Side-chain changes in an antibody Fv designed against an HTH crp-type domain

The starting design is an antibody Fv modelled against an HTH crp-type domain-containing protein from a Gemmatimonadota bacterium. Its structures and all the effects described here come from prediction rather than measurement, and may not reflect real binding.

Target sequence: MSRRLRRVDEKVGSLVLLDVNGRVAQLLLDLADEAGSDKITRRLTHHTIAQMIGSSRETVSRTMRELVDRGYIEISRREILIRDRAALEASAGRS

Starting design: VH: EVQLVQSGPELKKPGASVKVSCKASGYTSTSLRMNWVRQAPGQGLEWMGWIRIDTGKTTYADDFKGRFVFSLDTSVSTAYLQISSLKAEDTAVYYCERGFLNGNWGQGTLVTVSS VL: DIQVTQSPSSLSASVGDRVTITCITSTDDLTYLNWYQQKPGKVPKLLISGASFLQPGVPSRFSGSGSGTDFTLTISSLQPEDVATYYCLQDNYFLATFGQGTKVEIK

This is the structural model for those sequences.
Amino acid sequence: MSRRLRRVDEKVGSLVLLDVNGRVAQLLLDLADEAGSDKITRRLTHHTIAQMIGSSRETVSRTMRELVDRGYIEISRREILIRDRAALEASAGRS
Amino acid sequence: EVQLVQSGPELKKPGASVKVSCKASGYTSTSLRMNWVRQAPGQGLEWMGWIRIDTGKTTYADDFKGRFVFSLDTSVSTAYLQISSLKAEDTAVYYCERGFLNGNWGQGTLVTVSS
Amino acid sequence: DIQVTQSPSSLSASVGDRVTITCITSTDDLTYLNWYQQKPGKVPKLLISGASFLQPGVPSRFSGSGSGTDFTLTISSLQPEDVATYYCLQDNYFLATFGQGTKVEIK
């Protein structure tokens, strides 16, 4: 019970305290951790990401573009590879 | 802001080769993507592909796999497009572009291929 | 490669008319859709990024909308200086594809 409550608190705190850039970074890290890999092969659209983090599709698309441009992630044939996990973690507010 | 300055116009015969340069100067953005775009006279824009500035990895659109080669010389901040075995249909303006949203296009290089 | 169908290929309208240009992409996965204006002899100018974000300095009569695979550029009141060819660009961070273009003329 207490682990479940802490996990919910962490998710709520993350969404409240992070800007969209941080929330996208956190989502990608969570999906990679669920997959046990730095390669995310789950089908994603800007719309579904926006629903998951409580933002607009347009804002998410700009954020995703910035992460690609900075080299933090790479997108290839609908696969998202985490290229720089430490940088992505920093974006999510994780030192 | 990045400024992209391309090499001057080229007049070539069929079967020759050409190498178009695109030199970056000024403030460099975080973008790692240098695109090449073709526009034949009176025709639309065609995305040819891109090269990663940090790794040199290339991606080509299907119609540009073969005679078209992107490369970099990082010592002089220059990207290149080489076209081999030139055909008349290669006559076009060729643009380089870095970062899509800020409109960082080179001025274009006219390559004319005629006998 | 991703396919993009832009329509119409050309149109002729009067000053003050509402003009609509459409792009349909073959997939909605991580699609970033831009709109460009190009006048003869000029480098293309970005008008709209990410389907709907009007670029600085672009007149407010230009707007973009759409989602998934269907995207629209609208000129609410056509002006003489809007005579140009307009292109959409679909970009999924791996591949990009321009629409074939729409020539806009004044009657």

Binder residues are marked HC (heavy chain) or LC (light chain), and unmarked residues belong to the target. Numbering is sequential along each chain.

The light chain provides most of the starting interface. LC Y93 lies against H46, M64, R65, V68 and I75, hydrogen bonding to H46 and the backbone of S61. LC Y32 and LC F53 rest along the helix spanning E58 to R62. LC L30 and LC T31 meet H46, while LC D28 and LC D29 form salt bridges with the loop arginine R43, the latter also with R78. HC L32 touches D69, HC L101 touches R65, and HC K57 pairs with E74.

1. Due to HC T30->H and LC N92->V, the predicted interaction is severely undermined. Both original residues only graze the target, HC T30 at D69 and R70, and LC N92 at I75. The mutant cannot be placed reliably, and such marginal contacts do not explain so large a loss.

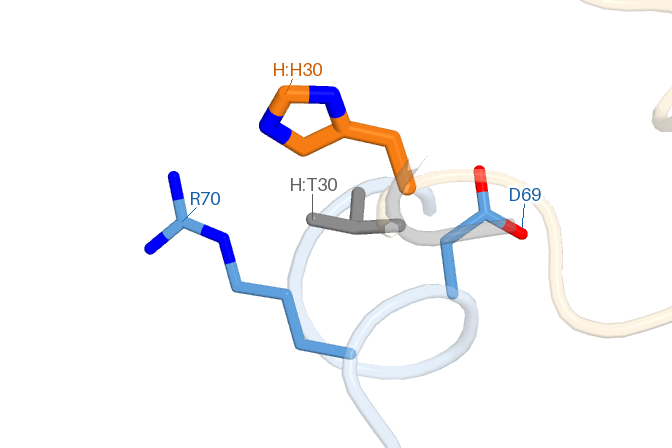
HC T30->H is overlaid on the earlier pose near D69 and R70, with the old side chain gray, the new one orange and target residues blue. Only one of the repeated predictions is pictured each time, with dashes for its possible hydrogen bonds; the discussion ignores those that don't recur across predictions.

2. The complex bearing HC K57->E, LC G50->E and LC Y93->R is predicted to be far looser than that of the current lead. No dependable pose emerges. The new glutamates would face the like charges of E74 and E58, and arginine would replace a well-embedded ring beside R65. Any of these could be responsible.

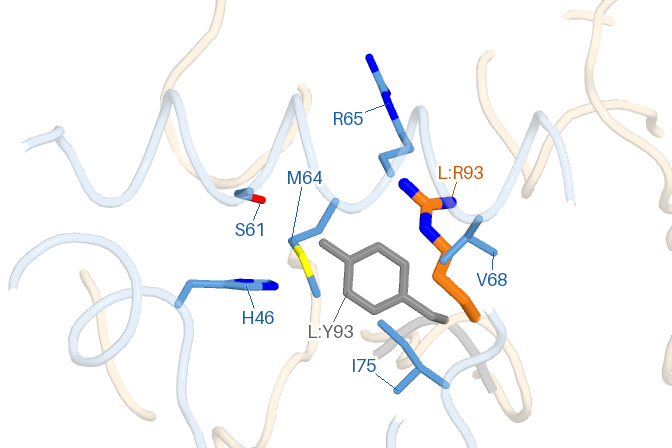
LC Y93->R is shown with target H46, S61, M64, R65, V68 and I75.

3. What HC S31->R and LC T31->Q do is reduce predicted binding. The arginine forms salt bridges with E66 and D69, where serine only brushed D69, and LC Q31 keeps the backbone hydrogen bond to H46. These contacts look favorable and leave the decline unexplained.

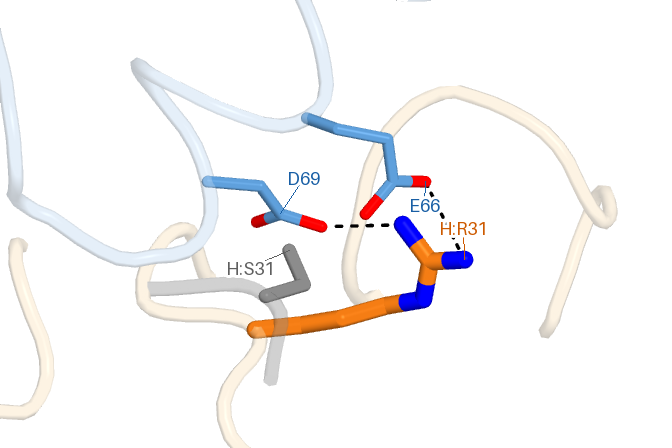
HC S31->R is shown beside target E66 and D69.

4. The expected effect of HC L32->H, LC D29->Q and LC S52->Y is to leave binding about as it is. LC Q29 exchanges the salt bridges to R43 and R78 for a hydrogen bond and contact with R43, and HC H32 makes only faint contact with D69 and R70. Meanwhile LC Y52 settles against E58 and LC Y32 gains a hydrogen bond to R65, so gains may offset losses.

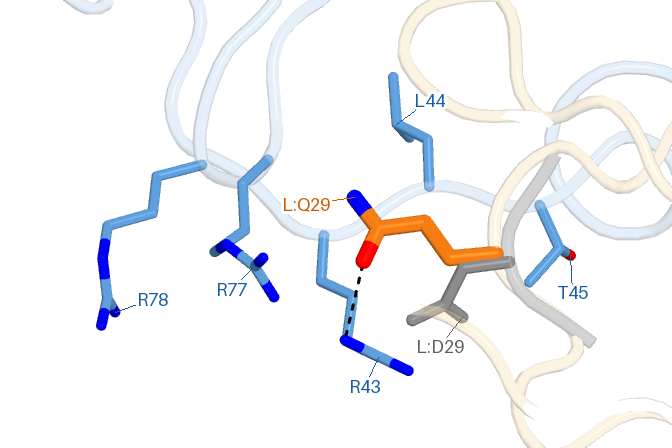
LC D29->Q is shown among target R43, L44, T45, R77 and R78.

5. With HC T30->D, LC Y32->F and LC N92->Y, the predicted binding verdict is worse. HC D30 remains peripheral, and LC Y92 finds no stable partner. LC F32 keeps S61 and R62 and adds R65, but has no hydroxyl for hydrogen bonding. LC T31 gains a backbone hydrogen bond to S61, while LC Y93 loses M64, which may be the costlier shift.

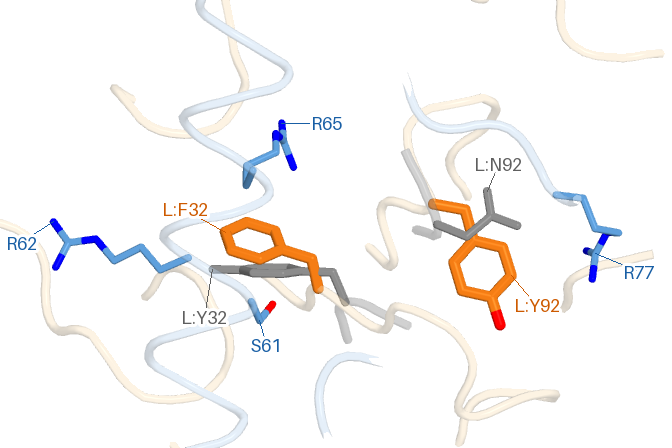
LC Y32->F and LC N92->Y are shown with target S61, R62, R65 and R77.

6. The mutant with HC D54->L, LC D29->E and LC Y93->H is predicted to bind worse. HC position 54 has no lasting target contact with either residue. LC E29 retains the salt bridge to R43 but loses R78. LC H93 preserves most of tyrosine's contacts but not the hydrogen bond to the S61 backbone, plausibly because it is shorter.

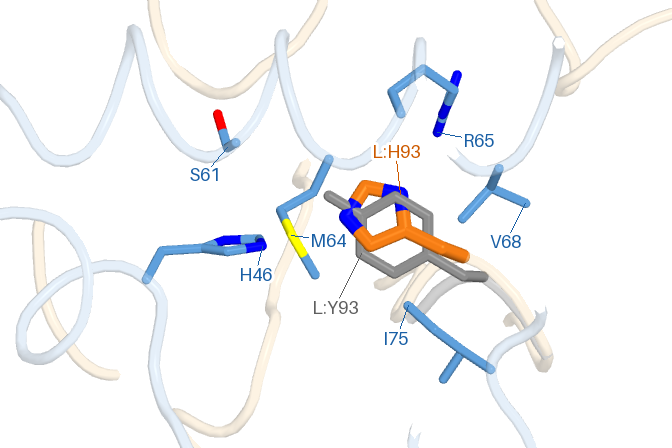
LC Y93->H is shown with target H46, S61, M64, R65, V68 and I75.

7. Due to HC F100->K, LC G50->F and LC N92->D, the predicted interaction is reinforced, and this mutant becomes the current lead. Where glycine hardly reached E58, LC F50 lies across S61, R62 and R65, and an aromatic face suits the long, flat-ended side chains of arginine. HC K100 makes no persistent contact, and LC D92 still only skims I75. LC Y32 also gains a hydrogen bond to R65, and HC R52 no longer lies near the like charge of R83. The new ring is the most plausible contributor, although it is not tested alone.

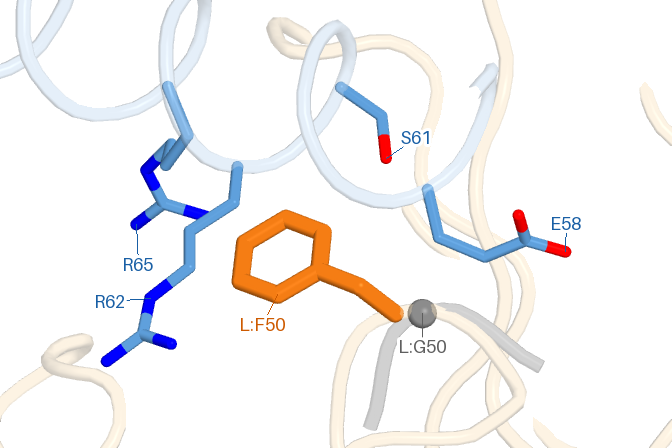
LC G50->F is shown with target E58, S61, R62 and R65.

8. The complex bearing LC D28->N and LC Y32->H is expected to be much looser than that of the current lead. In the lead, LC D28 pairs with R57, and LC Y32 both contacts and hydrogen bonds to R65. The mutant has no reliable pose, perhaps because removing the charge and shortening the ring weaken the hold on both arginines.

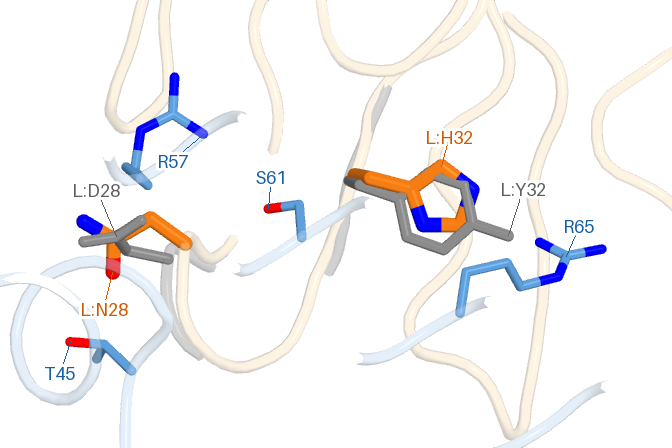
LC Y32->H and LC D28->N are shown with target T45, R57, S61 and R65.

9. What HC L32->D, HC R33->M and LC F50->E do is sharply reduce predicted binding. The model finds no convincing placement. Methionine would remove a like charge near R65, but aspartate would confront D69, and glutamate gives up the ring covering S61, R62 and R65. Charge complementarity with those arginines appears insufficient to rescue this combination.

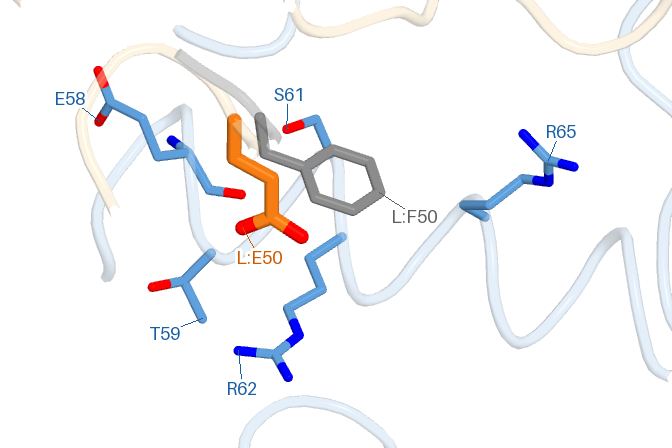
LC F50->E is overlaid on the earlier pose with target E58, T59, S61, R62 and R65.

10. The expected effect of HC G99->H and LC Y93->P is to weaken binding greatly. HC G99 has no regular contact in the lead, and the mutant's position is uncertain. Proline can supply neither tyrosine's side-chain hydrogen bonds nor its broad surface, although histidine might also disturb the heavy-chain loop.

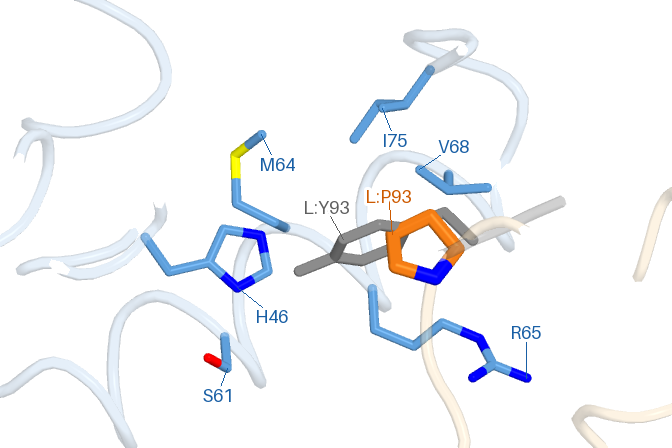
LC Y93->P is shown with target H46, S61, M64, R65, V68 and I75.

11. With HC L32->I and LC F50->I, the predicted binding verdict is much worse. HC I32 keeps D69 but loses R70, and LC I50 keeps S61 and R62 but loses R65. A new salt bridge from HC R52 to E74 does not compensate. This suggests that LC position 50 needs the reach or flatness of a ring as well as hydrophobicity.

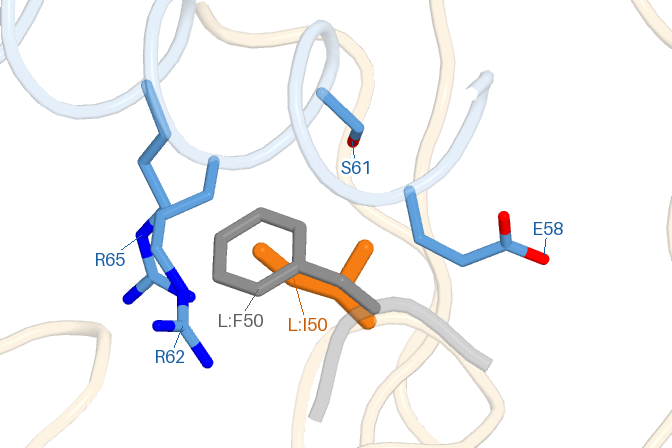
LC F50->I is shown with target E58, S61, R62 and R65.

12. The mutant with HC L32->P and HC R52->G is predicted to bind better, and it becomes the current lead, retaining the changes from mutant 7. HC P32 touches D69 but not R70, and HC G52 gives up arginine's glancing contacts with V68, D69 and G71. The contacts do not explain the gain, though a stiffer loop or the removal of a bulky charged side chain might.

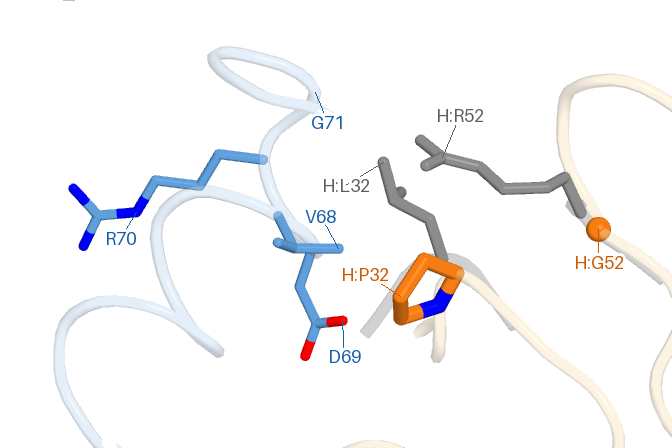
HC L32->P and HC R52->G are shown with target V68, D69, R70 and G71.

13. Due to LC Y32->D and LC D91->T, the predicted interaction is strongly undermined. In the lead both residues engage R65, tyrosine by a hydrogen bond and aspartate by a salt bridge. LC D32 hydrogen bonds to S61 instead, and LC T91 makes no sustained contact. LC F53 also loses T59 and R62, though LC T31 gains a backbone hydrogen bond to R57. Releasing R65 is a likely cause.

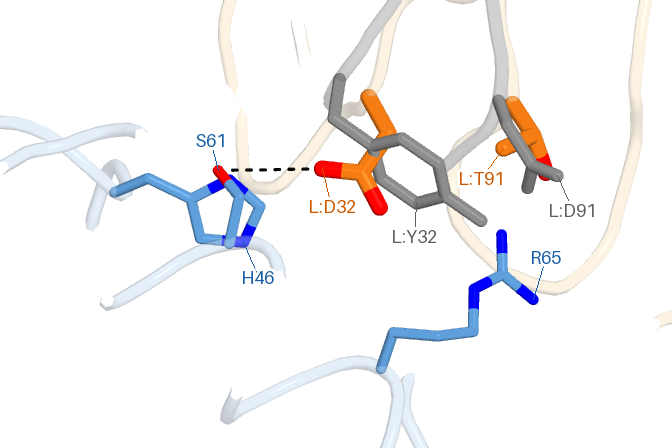
LC Y32->D and LC D91->T are shown with target H46, S61 and R65.

14. The modelled complex bearing HC G99->S and LC F50->G is likely far looser than that of the current lead. No trustworthy pose is found. In this lead the backbone of HC G99 hydrogen bonds to R65, so adding a side chain there and removing the LC F50 ring could both disturb the same arginine.

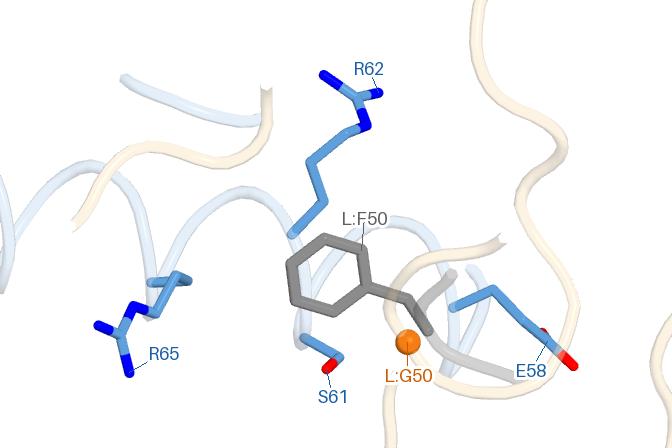
LC F50->G is shown with target E58, S61, R62 and R65.

15. What HC G99->H, LC L30->R and LC F94->V do is greatly reduce predicted binding. The mutant cannot be positioned with confidence. In the lead, LC L30 nestles among L44, T45, H46, M64, R78 and I80, a partly hydrophobic site where a positive charge would probably fit poorly. The other changes risk the HC G99 hydrogen bond to R65 and the LC F94 contact with S76.

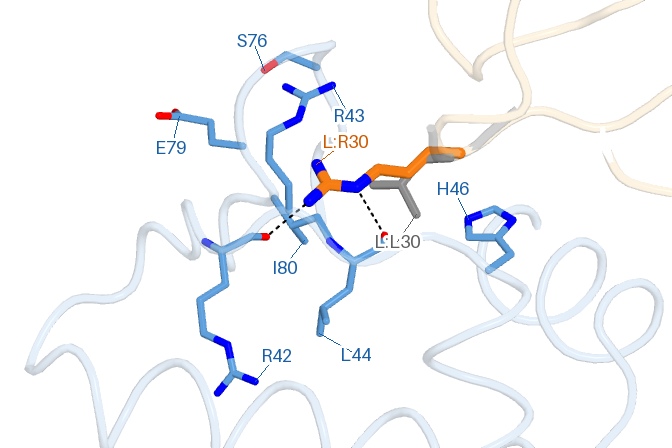
LC L30->R is shown with target R42, R43, L44, H46, S76, E79 and I80.

16. The expected effect of HC P32->L, LC D29->E and LC F50->G is to weaken binding greatly. The pose is unresolved. Two changes restore starting residues, at the D69 contact and over S61, R62 and R65. The third lengthens the aspartate bridging R43 and R78, a change that accompanied the loss of R78 in mutant 6. Their shares cannot be separated.

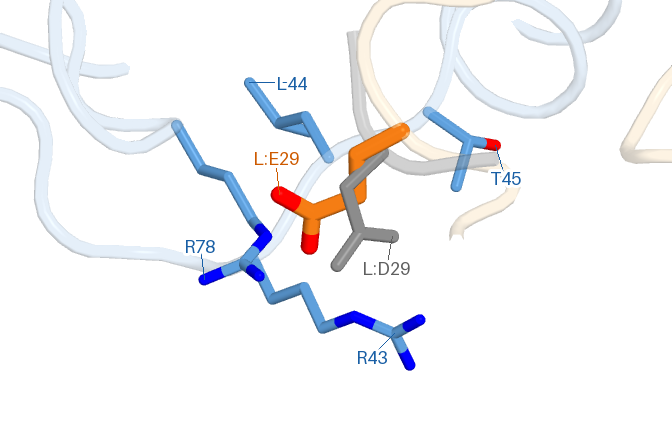
LC D29->E is overlaid on the earlier pose with target R43, L44, T45 and R78.

The best design overall is mutant 12, which carries HC L32->P, HC R52->G, HC F100->K, LC G50->F and LC N92->D. It is predicted to bind far better than the starting design, and its interface is modelled with confidence.

Final design: VH: EVQLVQSGPELKKPGASVKVSCKASGYTSTSPRMNWVRQAPGQGLEWMGWIGIDTGKTTYADDFKGRFVFSLDTSVSTAYLQISSLKAEDTAVYYCERGKLNGNWGQGTLVTVSS VL: DIQVTQSPSSLSASVGDRVTITCITSTDDLTYLNWYQQKPGKVPKLLISFASFLQPGVPSRFSGSGSGTDFTLTISSLQPEDVATYYCLQDDYFLATFGQGTKVEIK

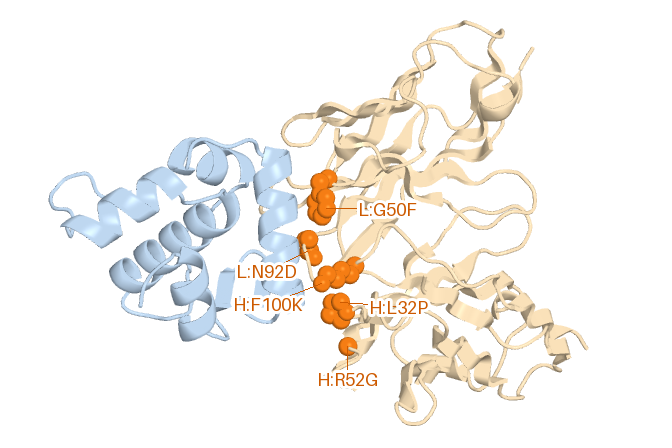
The final complex is shown with the target pale blue, the binder pale orange and the side chains that differ from the start as orange spheres.

The predictions favor a binder that surrounds R65 and covers its helix with aromatic rings. Phenylalanine at LC 50 and LC 53 spans the surface from E58 to R65, while tyrosine at LC 32, aspartate at LC 91 and the backbone of HC G99 give R65 polar partners. Tyrosine at LC 93 combines broad contact with hydrogen bonds to H46 and S61. Nearby, the favored residues are a hydrophobic leucine at LC 30 and an aspartate at LC 29 between R43 and R78, although glutamine is tolerated there in one combination. On the heavy chain, proline at HC 32 and glycine at HC 52 are favored as a pair.

The predictions argue against removing the rings at LC 50 and LC 93, shrinking LC Y32, charging LC position 30 or enlarging HC G99. Added salt bridges at the edge of the interface do not by themselves ensure a gain. Because every mutant combines changes, these preferences remain inferences about the individual positions.